Replacements in a minibinder against a nuclear transport factor 2 family protein

The target was a nuclear transport factor 2 family protein from Pseudomonadota.

Target sequence: MTQAFDRWAAGGTTFFTDMLWSDVVWTIKGSGPSAGVYRGVDSFVQQAVQPFVSRLSSPVRPVSKRVWAEGDHVIVQWDGVGVARDGQAYNNSYAWIFHMRDGKAFEATAFLDLAPYDDVLRRIPVPAASGG

Starting binder sequence: LSFKFYMMMFFFWFQFAQYVLFYKSNGGEVSDEEMEEMFEEILEFQFENGDFTEEERQFLIEQFEEFLEARRQ

Folding the sequences together gives this model.
């Protein structure tokens, strides 16, 4: 918690490493281009999170949430709303399942509707990005 | 701090990190004003959702105020 707070205070993109082990395995379930396995927090942020959030004009905000914990697992179910850069609404429902060890997740599984997610990626252009 | 509080804090920090990444990915620096807006929005959402007691809410406000003062130094 102290390290997480210090990183949060610095406001860096590495804040994810305060909740996730650096070698976390993040799996996005389903079909389509975004589905798959992202090994390591850097890969996850650069390949999955950053490309998506860069296409928004309003960040995804939670509008409902429930959290459960059992043993070493934390389950988060939440709904989010955002706005893509072309002005169209983005709505989704997420279930995140984290497997925790020593206060951080070393495995994460995400369920969401990849149709609207991948549609944002497909229809919103961004300037040429190195990790894209 | 209770186990429930830690679970609600986990969600808070994840949303906050996503918001910070959004601002940075859109070419901005995260100003103190933007940090305050992010904090208030997430905290109010979670408080209205019953995630935090009034005492826990006040604790988070105090921690955030200390965070902002540390940034200014």
């Amino acid at each position: 918690m102290t390290q997480a707070f210090d990183r949060w205070a610095a406001g860096g993109t590495t804040f994810f490493t305060d909740m996730l082990w650096s070698d976390v395995v993040w799996t996005i379930k389903g079909s389509g281009p975004s589905a798959g396995v992202y090994r390591g927090v850097d890969s996850f942020v650069q390949q999955a999170v950053q490309p998506f959030v860069s296409r928004l004009s309003s960040p995804v905000r939670p509008v409902s949430k429930r959290v459960w914990a059992e043993g070493d697992h934390v389950i988060v179910q939440w709904d989010g709303v955002g706005v893509a850069r072309d002005g169209q609404a983005y709505n989704n429902s997420y279930a995140w399942i984290f497997h925790m060890r020593d206060g951080k997740a070393f495995e994460a599984t995400a369920f969401l509707d990849l149709a609207p997610y991948d549609d944002v990626l497909r229809r919103i252009p961004v300037p040429a990005a190195s990790g894209g | 701090l209770s186990f429930k509080f830690y679970m609600m804090m986990f969600f808070f920090w994840f949303q906050f990190a996503q918001y910070v990444l959004f601002y940075k990915s859109n070419g901005g620096e995260v100003s103190d004003e933007e940090m305050e807006e992010m904090f208030e929005e997430i905290l109010e959402f979670q408080f209205e959702n019953g995630d935090f007691t009034e005492e826990e809410r006040q604790f988070l406000i105090e921690q955030f105020e200390e965070f902002l003062e540390a940034r200014r130094q």

All structures and outcomes here were computed predictions; none was measured.

1. The first mutant changed binder Ser25 to Tyr and Asp51 to Ala. Ser25 had rested against target Ser54, and Asp51, in a loop, had formed a salt bridge with target Lys65. Predicted binding was reduced, so the starting design remained the current lead. The tyrosine still touched Ser54, but the alanine hardly reached Lys65, making the lost charge pair the likelier cause.

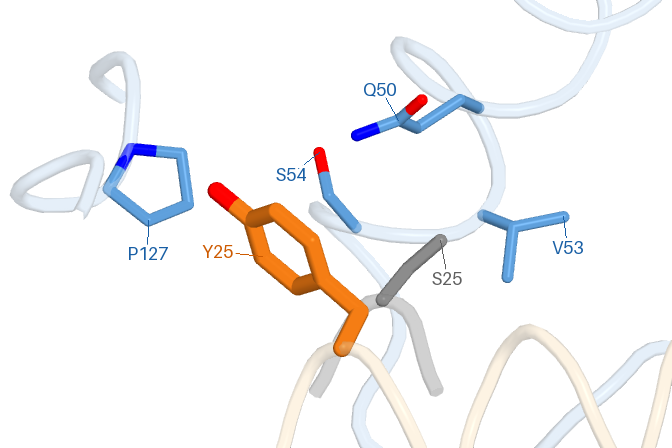
Binder Ser25 to Tyr beside target Gln50, Val53 and Ser54, with the old side chain gray, the new one orange and target residues blue. Only one of the repeated predictions is pictured each time, with dashes for its possible hydrogen bonds; the description keeps to bonds found in a majority of the models.

2. Next came Phe16 to Trp, Asn49 to Tyr and Phe67 to Met. Both binder phenylalanines had leaned on target Trp8, while Asn49 had hydrogen-bonded to the backbone of target Lys65. The mutant ranked far lower and was dropped. It could not be placed reliably on the target, so there were no contacts to explain the loss.

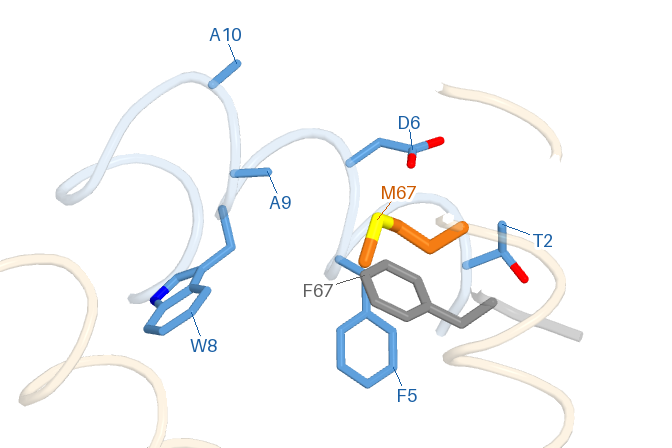
Binder Phe67 to Met near target Phe5, Trp8 and Ala9.

3. This mutant combined Phe3 to Ala, Phe10 to Trp, Phe45 to Tyr and Phe64 to Val. Phe3 had touched target Ala69, Phe10 target Met19, Phe98 and Met100, and Phe45 the target strand from Pro62 to Lys65; Phe64 had no stable partner. It ranked lower than the current lead. Ala3 lost contact, Trp10 left Phe98 for target Gly103 and Lys104, and both Trp10 and Tyr45 hydrogen-bonded to target backbone. Those bonds apparently did not repay the lost hydrophobic packing.

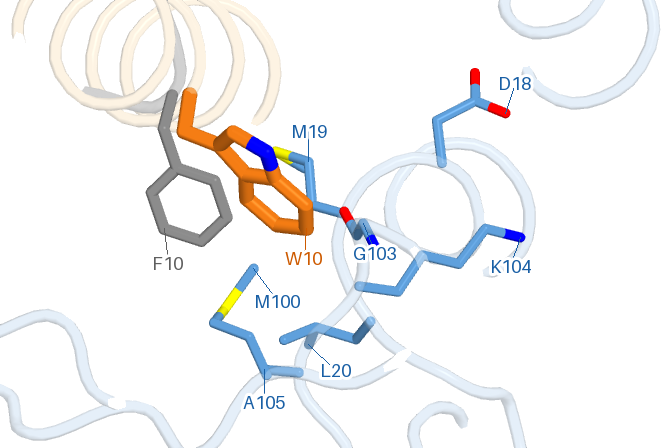
Binder Phe10 to Trp among target Met19, Met100, Gly103 and Lys104.

4. In the binder's first helix, Met7 went to Ala, Ala17 to Phe and Phe22 to Asp. Met7 had covered target Val67 through Ala69, Ala17 target Phe15 and Phe16, and Phe22 the target loop from Leu56 to Pro59. Predicted affinity was lower, and nothing was kept. The binder shifted, with Phe17 reaching target Trp8 and Val49 and Asp22 pairing with target Arg85. Ala7 retained only Val67, so thinner packing there may have outweighed the gains.

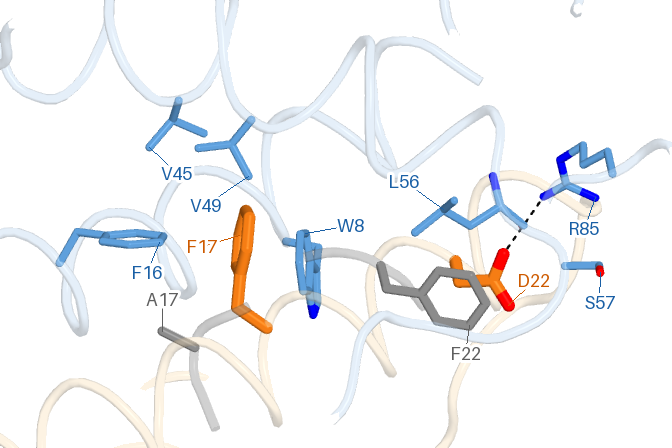
Binder Phe22 to Asp and Ala17 to Phe, with target Trp8, Phe16, Val49 and Arg85.

5. Phe11 to Tyr, Tyr19 to Val, Leu21 to His and Phe45 to Tyr were tried together. Phe11 had sat against target Pro62, Lys65, Val76 and Trp78, Tyr19 against target Pro59 and Arg61, Leu21 on the target helix bearing Val49 and Val53, and Phe45 along the Pro62 strand. Predicted binding was sharply reduced, and the current lead stood. No dependable bound arrangement emerged, leaving the responsible replacement unknown.

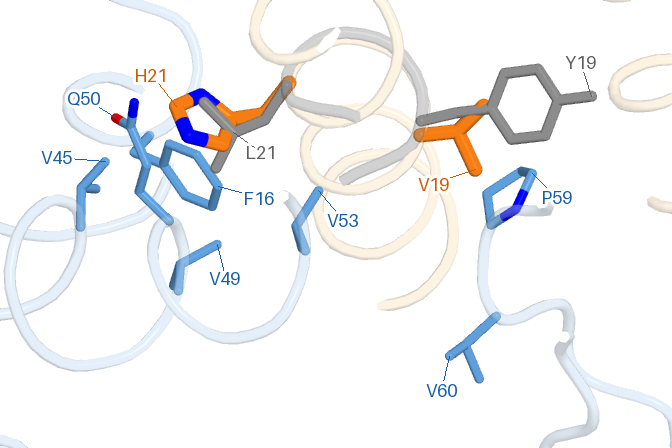
Binder Leu21 to His and Tyr19 to Val near target Val49, Val53 and Pro59.

6. The replacements were Phe22 to Gln, Ser25 to Asn and Asp51 to Gln. The old residues had engaged the target's Leu56 loop, Ser54 and Lys65, respectively. This mutant ranked far below the current lead. Its modelled complex was too uncertain to interpret, although removing the charge opposite Lys65 could have contributed.

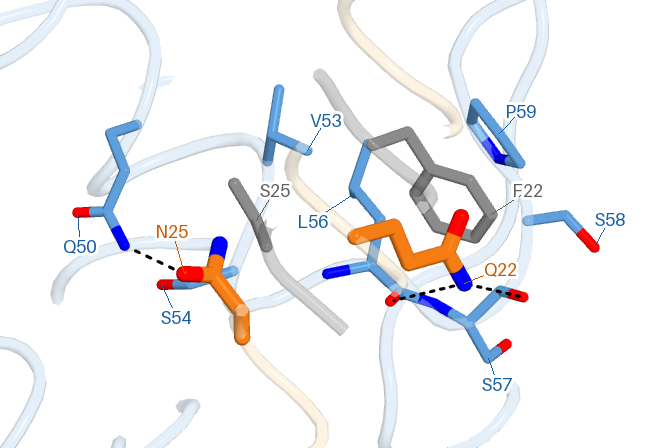
Binder Phe22 to Gln and Ser25 to Asn beside target Ser54, Leu56 and Pro59.

7. This mutant carried Phe11 to Tyr, Phe22 to Met, Phe67 to Lys and Arg71 to Met. Phe11 had occupied the patch around target Trp78, Phe22 had covered the target's Leu56 loop, Phe67 had met target Trp8, and Arg71 had grazed target Ala9. Predicted binding was essentially unchanged, and the current lead was retained. Despite a shift of the binder, Tyr11 and Met22 kept their predecessors' partners. Lys67 formed a salt bridge with target Asp18 and Met71 took over Trp8, suggesting a roughly even exchange.

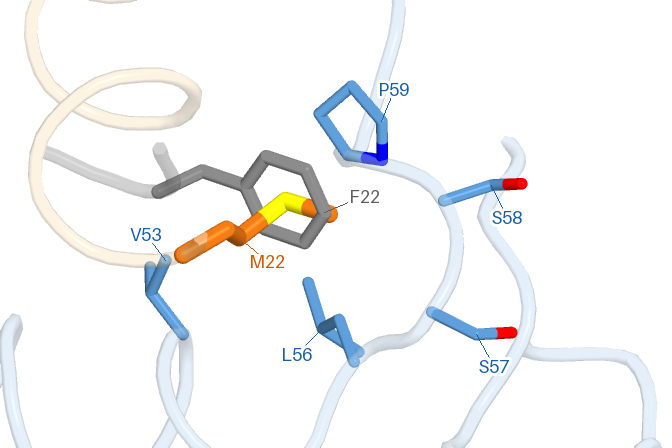
Binder Phe22 to Met against target Val53 and Leu56 through Pro59.

8. Leu21 to Phe was paired with Asn26 to Gln. The leucine had contacted target Val45, Val49, Gln50 and Val53, and the asparagine had hydrogen-bonded to target Arg85. The pair ranked lower and was discarded. Phe21 reached only the same residues as leucine, while Gln26 lost the hydrogen bond and merely brushed target Leu56. A polar contact seemed to have been given up for little return.

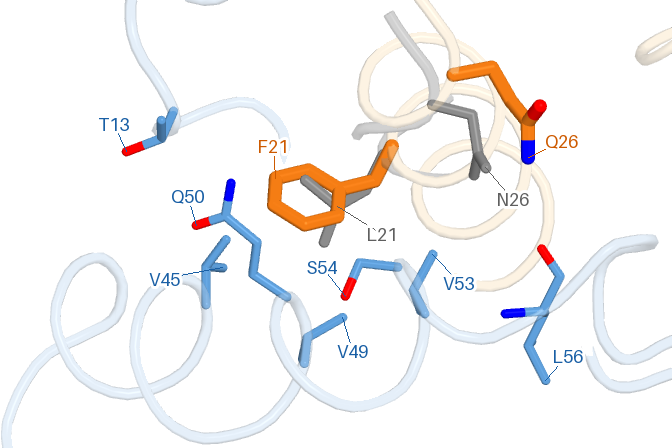
Binder Leu21 to Phe and Asn26 to Gln, with target Val45, Val49, Val53 and Leu56.

9. Phe11 to Leu and Phe45 to Glu altered two residues that had shared target Pro62 and Lys65, with Phe11 also touching target Val76 and Trp78. Predicted binding was greatly improved, and this mutant became the current lead. The binder repositioned: Leu11 kept Trp78 and reached target Trp96, Glu45 formed a salt bridge with target Arg61, and binder Phe3 gained target Asp72, Val74 and Met100. The smaller leucine may have let the helix settle against the sheet while the glutamate complemented a positive charge, but neither replacement was tested alone.

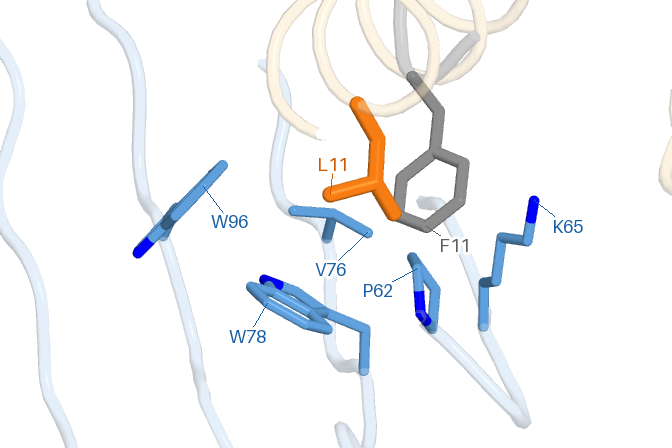
Binder Phe11 to Leu among target Pro62, Lys65, Val76, Trp78 and Trp96.

10. On that background came Ala17 to Tyr, Phe22 to Asn and Gln46 to His. Ala17 had touched target Phe16, Phe22 had lain on target Leu56, Ser57 and Pro59, and Gln46 had hydrogen-bonded to target Lys65. Predicted affinity was higher, and all three replacements joined the current lead. Tyr17 spanned target Phe16 and Val49, Asn22 hydrogen-bonded to the Leu56 backbone while keeping Pro59, and His46 made only glancing contact. Fuller packing and the new backbone bond plausibly outweighed the bond lost at Lys65.

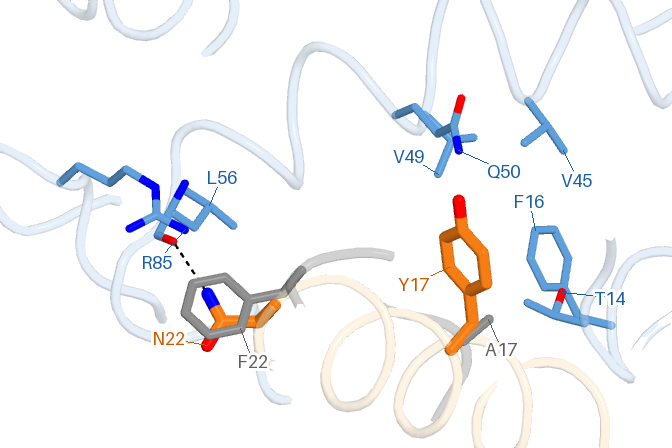
Binder Ala17 to Tyr and Phe22 to Asn, with target Phe16, Val49, Gln50 and Leu56.

11. The next mutant changed Tyr6 to Lys, Gln15 to His and Gln18 to Leu. Tyr6 had contacted target Met19, Phe98 and Met100 and hydrogen-bonded to the Met19 backbone; Gln15 had touched target Pro62, and Gln18 had bonded to the backbone of target Val60. It ranked far lower and was set aside. Lys6 bonded to the backbone of target Gly103 but left Phe98 and Met100, His15 added target Trp78, and Leu18 touched only target Val53. Losing the original backbone bonds and their surrounding packing probably mattered.

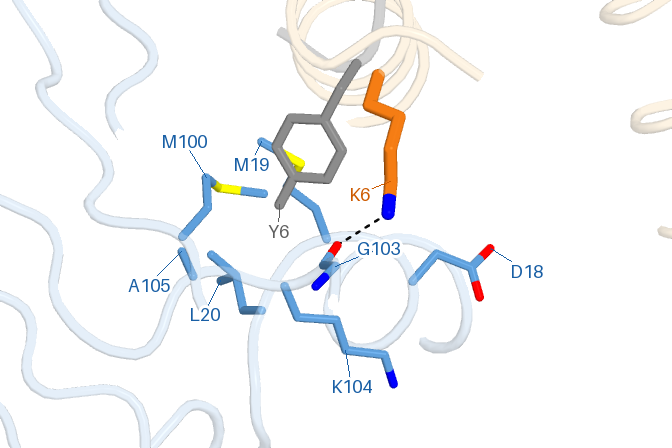
Binder Tyr6 to Lys near target Met19, Met100 and Gly103.

12. Lys4 to Thr accompanied Asp51 to Gln. Lys4 had rested on target Val67, and Asp51 had still been paired with target Lys65. Predicted affinity was much lower than the current lead's. Thr4 kept Val67, and Gln51 offered Lys65 a neutral hydrogen bond in place of the salt bridge. As in mutants 1 and 6, the negative charge looked important, though it was never removed in isolation.

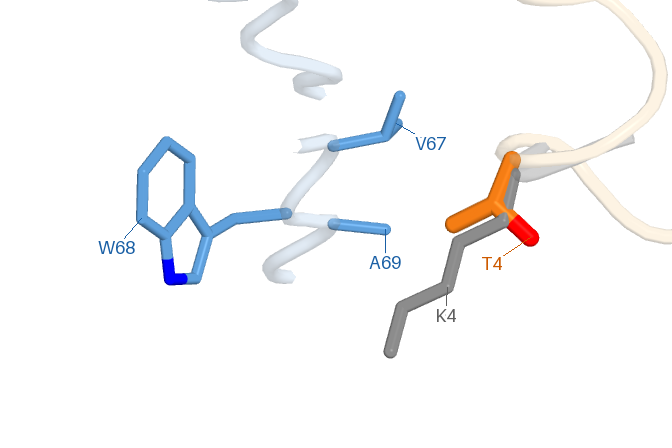
Binder Lys4 to Thr beside target Val67, Trp68 and Ala69.

13. Met9 to Arg, Ser25 to Ala and Gln63 to Glu followed. Met9 had leaned on target Met19, while Ser25 had only skimmed target Ser54 and Arg85, and Gln63 target Phe15. The mutant ranked about level and was not adopted. Arg9 still lay against Met19, presumably through its aliphatic stem, Ala25 grazed Arg85, and Glu63 had no lasting contact. These positions appeared peripheral enough to tolerate the changes.

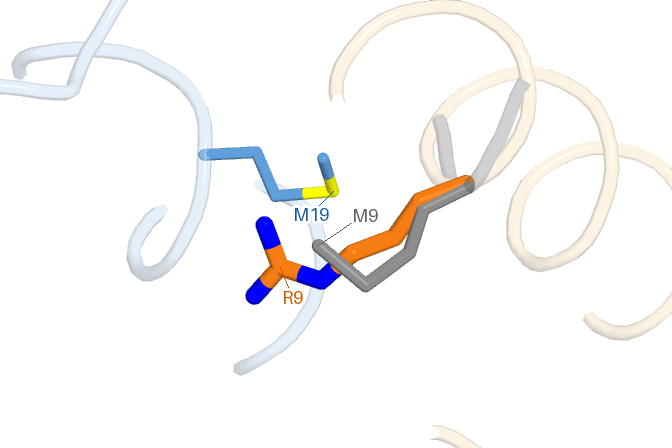
Binder Met9 to Arg next to target Met19.

14. In the binder's third helix, Phe64 went to Tyr and Phe67 to Asn. Phe64 had lacked a consistent partner, whereas Phe67 had touched target Trp8 and Phe15. Predicted binding was about unchanged, leaving the current lead in place. Both new residues contacted Phe15, which may have offset the loss of Trp8.

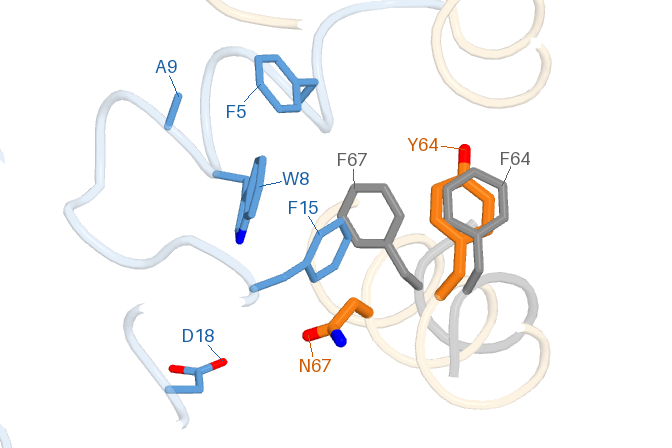
Binder Phe67 to Asn and Phe64 to Tyr near target Trp8, Phe15 and Asp18.

15. Tyr6 to Asn was combined with Glu66 to Gly. Tyr6 had bonded to the backbone of target Met19 and lain against target Phe98 and Met100; Glu66 had not engaged the target. The mutant ranked below the current lead. Asn6 hydrogen-bonded to the backbone of target Gly103 but supplied none of the ring's packing. This echoed the lysine in mutant 11, although a glycine could also have loosened the binder's third helix.

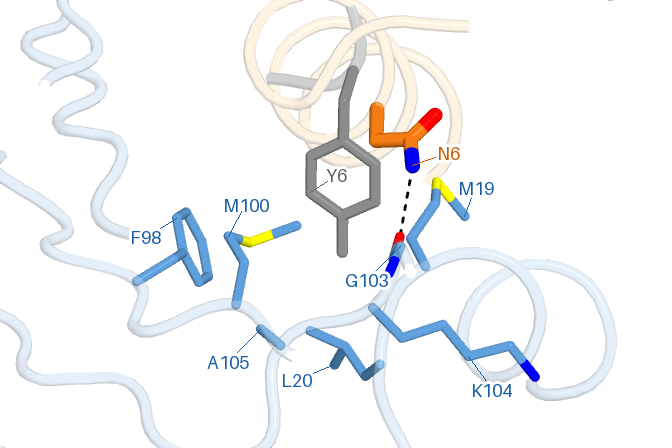
Binder Tyr6 to Asn among target Met19, Phe98, Met100 and Gly103.

16. This mutant brought together Phe3 to Leu, Phe10 to Met, Leu11 to Ile and Gln18 to Tyr. Phe3 had sat by target Val74 and Met100, and Phe10 among target Phe16, Met19, Leu20, Trp26, Trp96 and Phe98. Leu11 had touched target Trp78 and Trp96, and Gln18 had bonded to the target's Val60 backbone. Predicted binding was greatly reduced, and none was carried forward. The complex had no trustworthy geometry, so disruption of the central packing was only a guess.

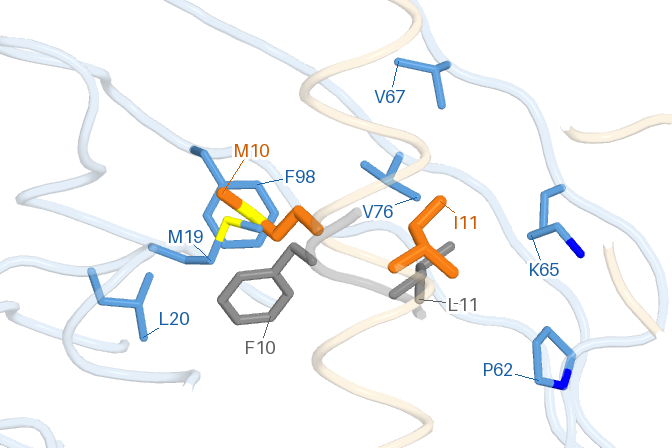
Binder Phe10 to Met and Leu11 to Ile, with target Met19, Leu20, Val76 and Phe98.

17. Phe3 to Met, Met7 to Val and Gln15 to Phe came next. Phe3 had contacted target Ala69, Asp72, Val74 and Met100, Met7 target Val67, Val74, Val76 and Phe98, and Gln15 target Pro62. Predicted affinity was lower, so the current lead held. Met3 lost Ala69, Val7 kept the same partners, and the new phenylalanine spread over target Pro59 through Pro62. The contacts gave no clear explanation, though short, branched valine may have suited the site and the helix less well.

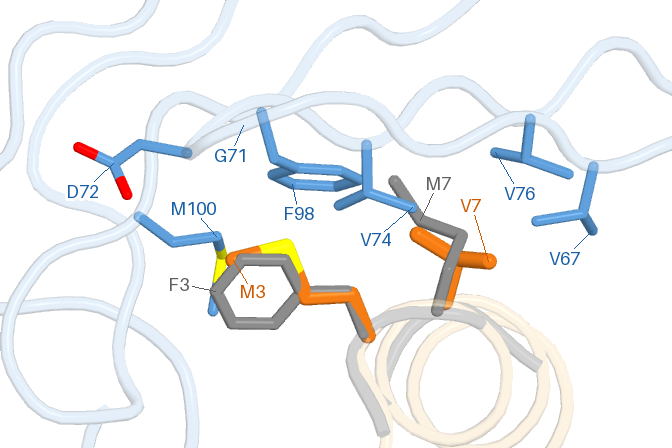
Binder Phe3 to Met and Met7 to Val against target Val67, Val74, Val76 and Met100.

18. The replacements here were Phe3 to Leu, Met8 to Tyr, Leu21 to Gln and Met35 to Leu. Phe3 had covered the patch around target Val74, Met8 had touched target Lys65 and Val67, Leu21 target Gln50 and Val53, and Met35 target Trp8. The mutant ranked higher and became the current lead. Leu3 and Tyr8 kept the old partners, Gln21 made only faint contact, and Leu35 no longer engaged the target. No new contact accounted for the gain, and no single replacement could be credited.

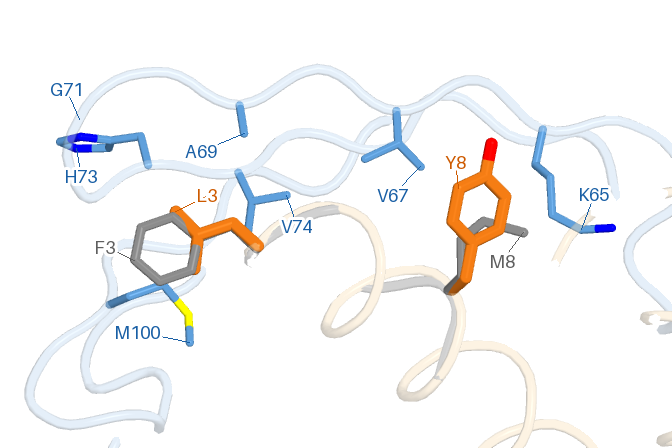
Binder Phe3 to Leu and Met8 to Tyr beside target Lys65, Val67, Ala69 and Val74.

19. Leu3 to Ile, Phe10 to Tyr, Asn49 to Tyr and Phe67 to Val were made together. Leu3 had occupied the target's Val74 patch and Phe10 its hydrophobic pocket around Trp26; Asn49 had grazed target Lys65, and Phe67 had touched target Thr13 and Phe15. Predicted binding was strongly reduced, and the mutant was rejected. The binder moved, Ile3 kept only Val74, and Tyr10 lost target Leu20, Trp26 and Phe98. A hydroxyl is costly to bury without a partner, which may have contributed to the displacement.

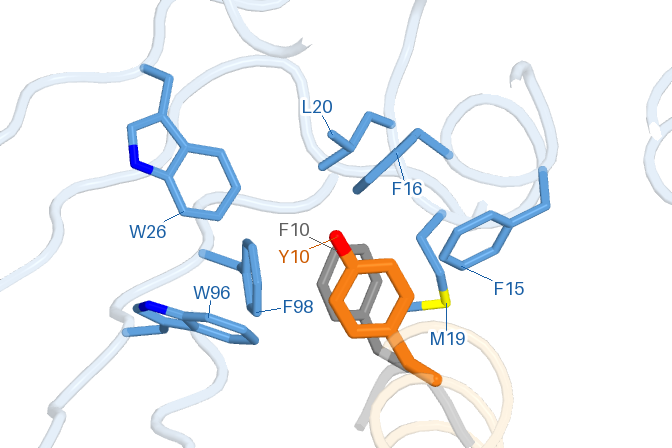
Binder Phe10 to Tyr among target Phe16, Leu20, Trp26, Trp96 and Phe98.

The best design was mutant 18, which ranked far higher than the start. It carried Phe3 to Leu, Met8 to Tyr, Phe11 to Leu, Ala17 to Tyr, Leu21 to Gln, Phe22 to Asn, Met35 to Leu, Phe45 to Glu and Gln46 to His, and its interface was predicted with confidence.

Final binder sequence: LSLKFYMYMFLFWFQFYQYVQNYKSNGGEVSDEELEEMFEEILEEHFENGDFTEEERQFLIEQFEEFLEARRQ

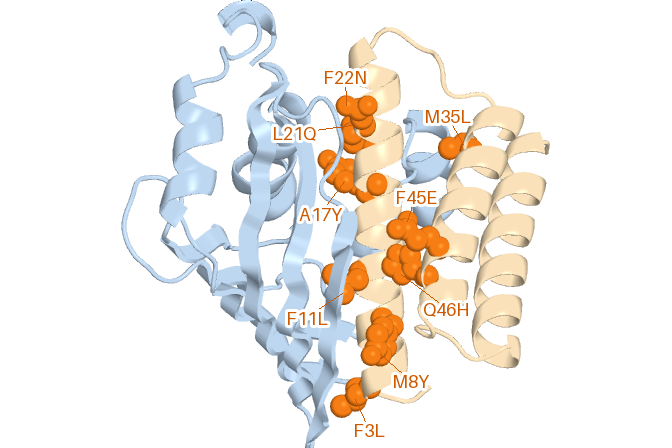
The whole final complex, with the target pale blue, the binder pale orange and side chains that differ from the start as orange spheres.

The predictions favored a binder whose first helix laid a hydrophobic face against the target's sheet and neighboring helices, though preferences at single positions were inferred from grouped replacements. At the center, they favored Phe10 in the pocket lined by target Leu20, Trp26 and Phe98, Leu11 against target Trp78 and Trp96, and a long, flexible Met7 over the sheet's valines. Binder Tyr6 and Tyr17 each combined ring packing with a hydrogen bond, to the target's Met19 backbone and Gln50 respectively, while position 3 accepted Leu or Phe.

Around that core, the predictions favored amides at binder positions 18 and 22 for bonding to target backbone, and acids at 45 and 51 opposite target Arg61 and Lys65. Binder positions 9, 63 and 64 seemed more forgiving. The changes to avoid were those found only in lower-ranking mutants, chiefly neutralizing Asp51, removing the Tyr6 ring, shortening Met7, putting Leu or Tyr in place of Gln18, and exchanging Phe10, even for another aromatic residue.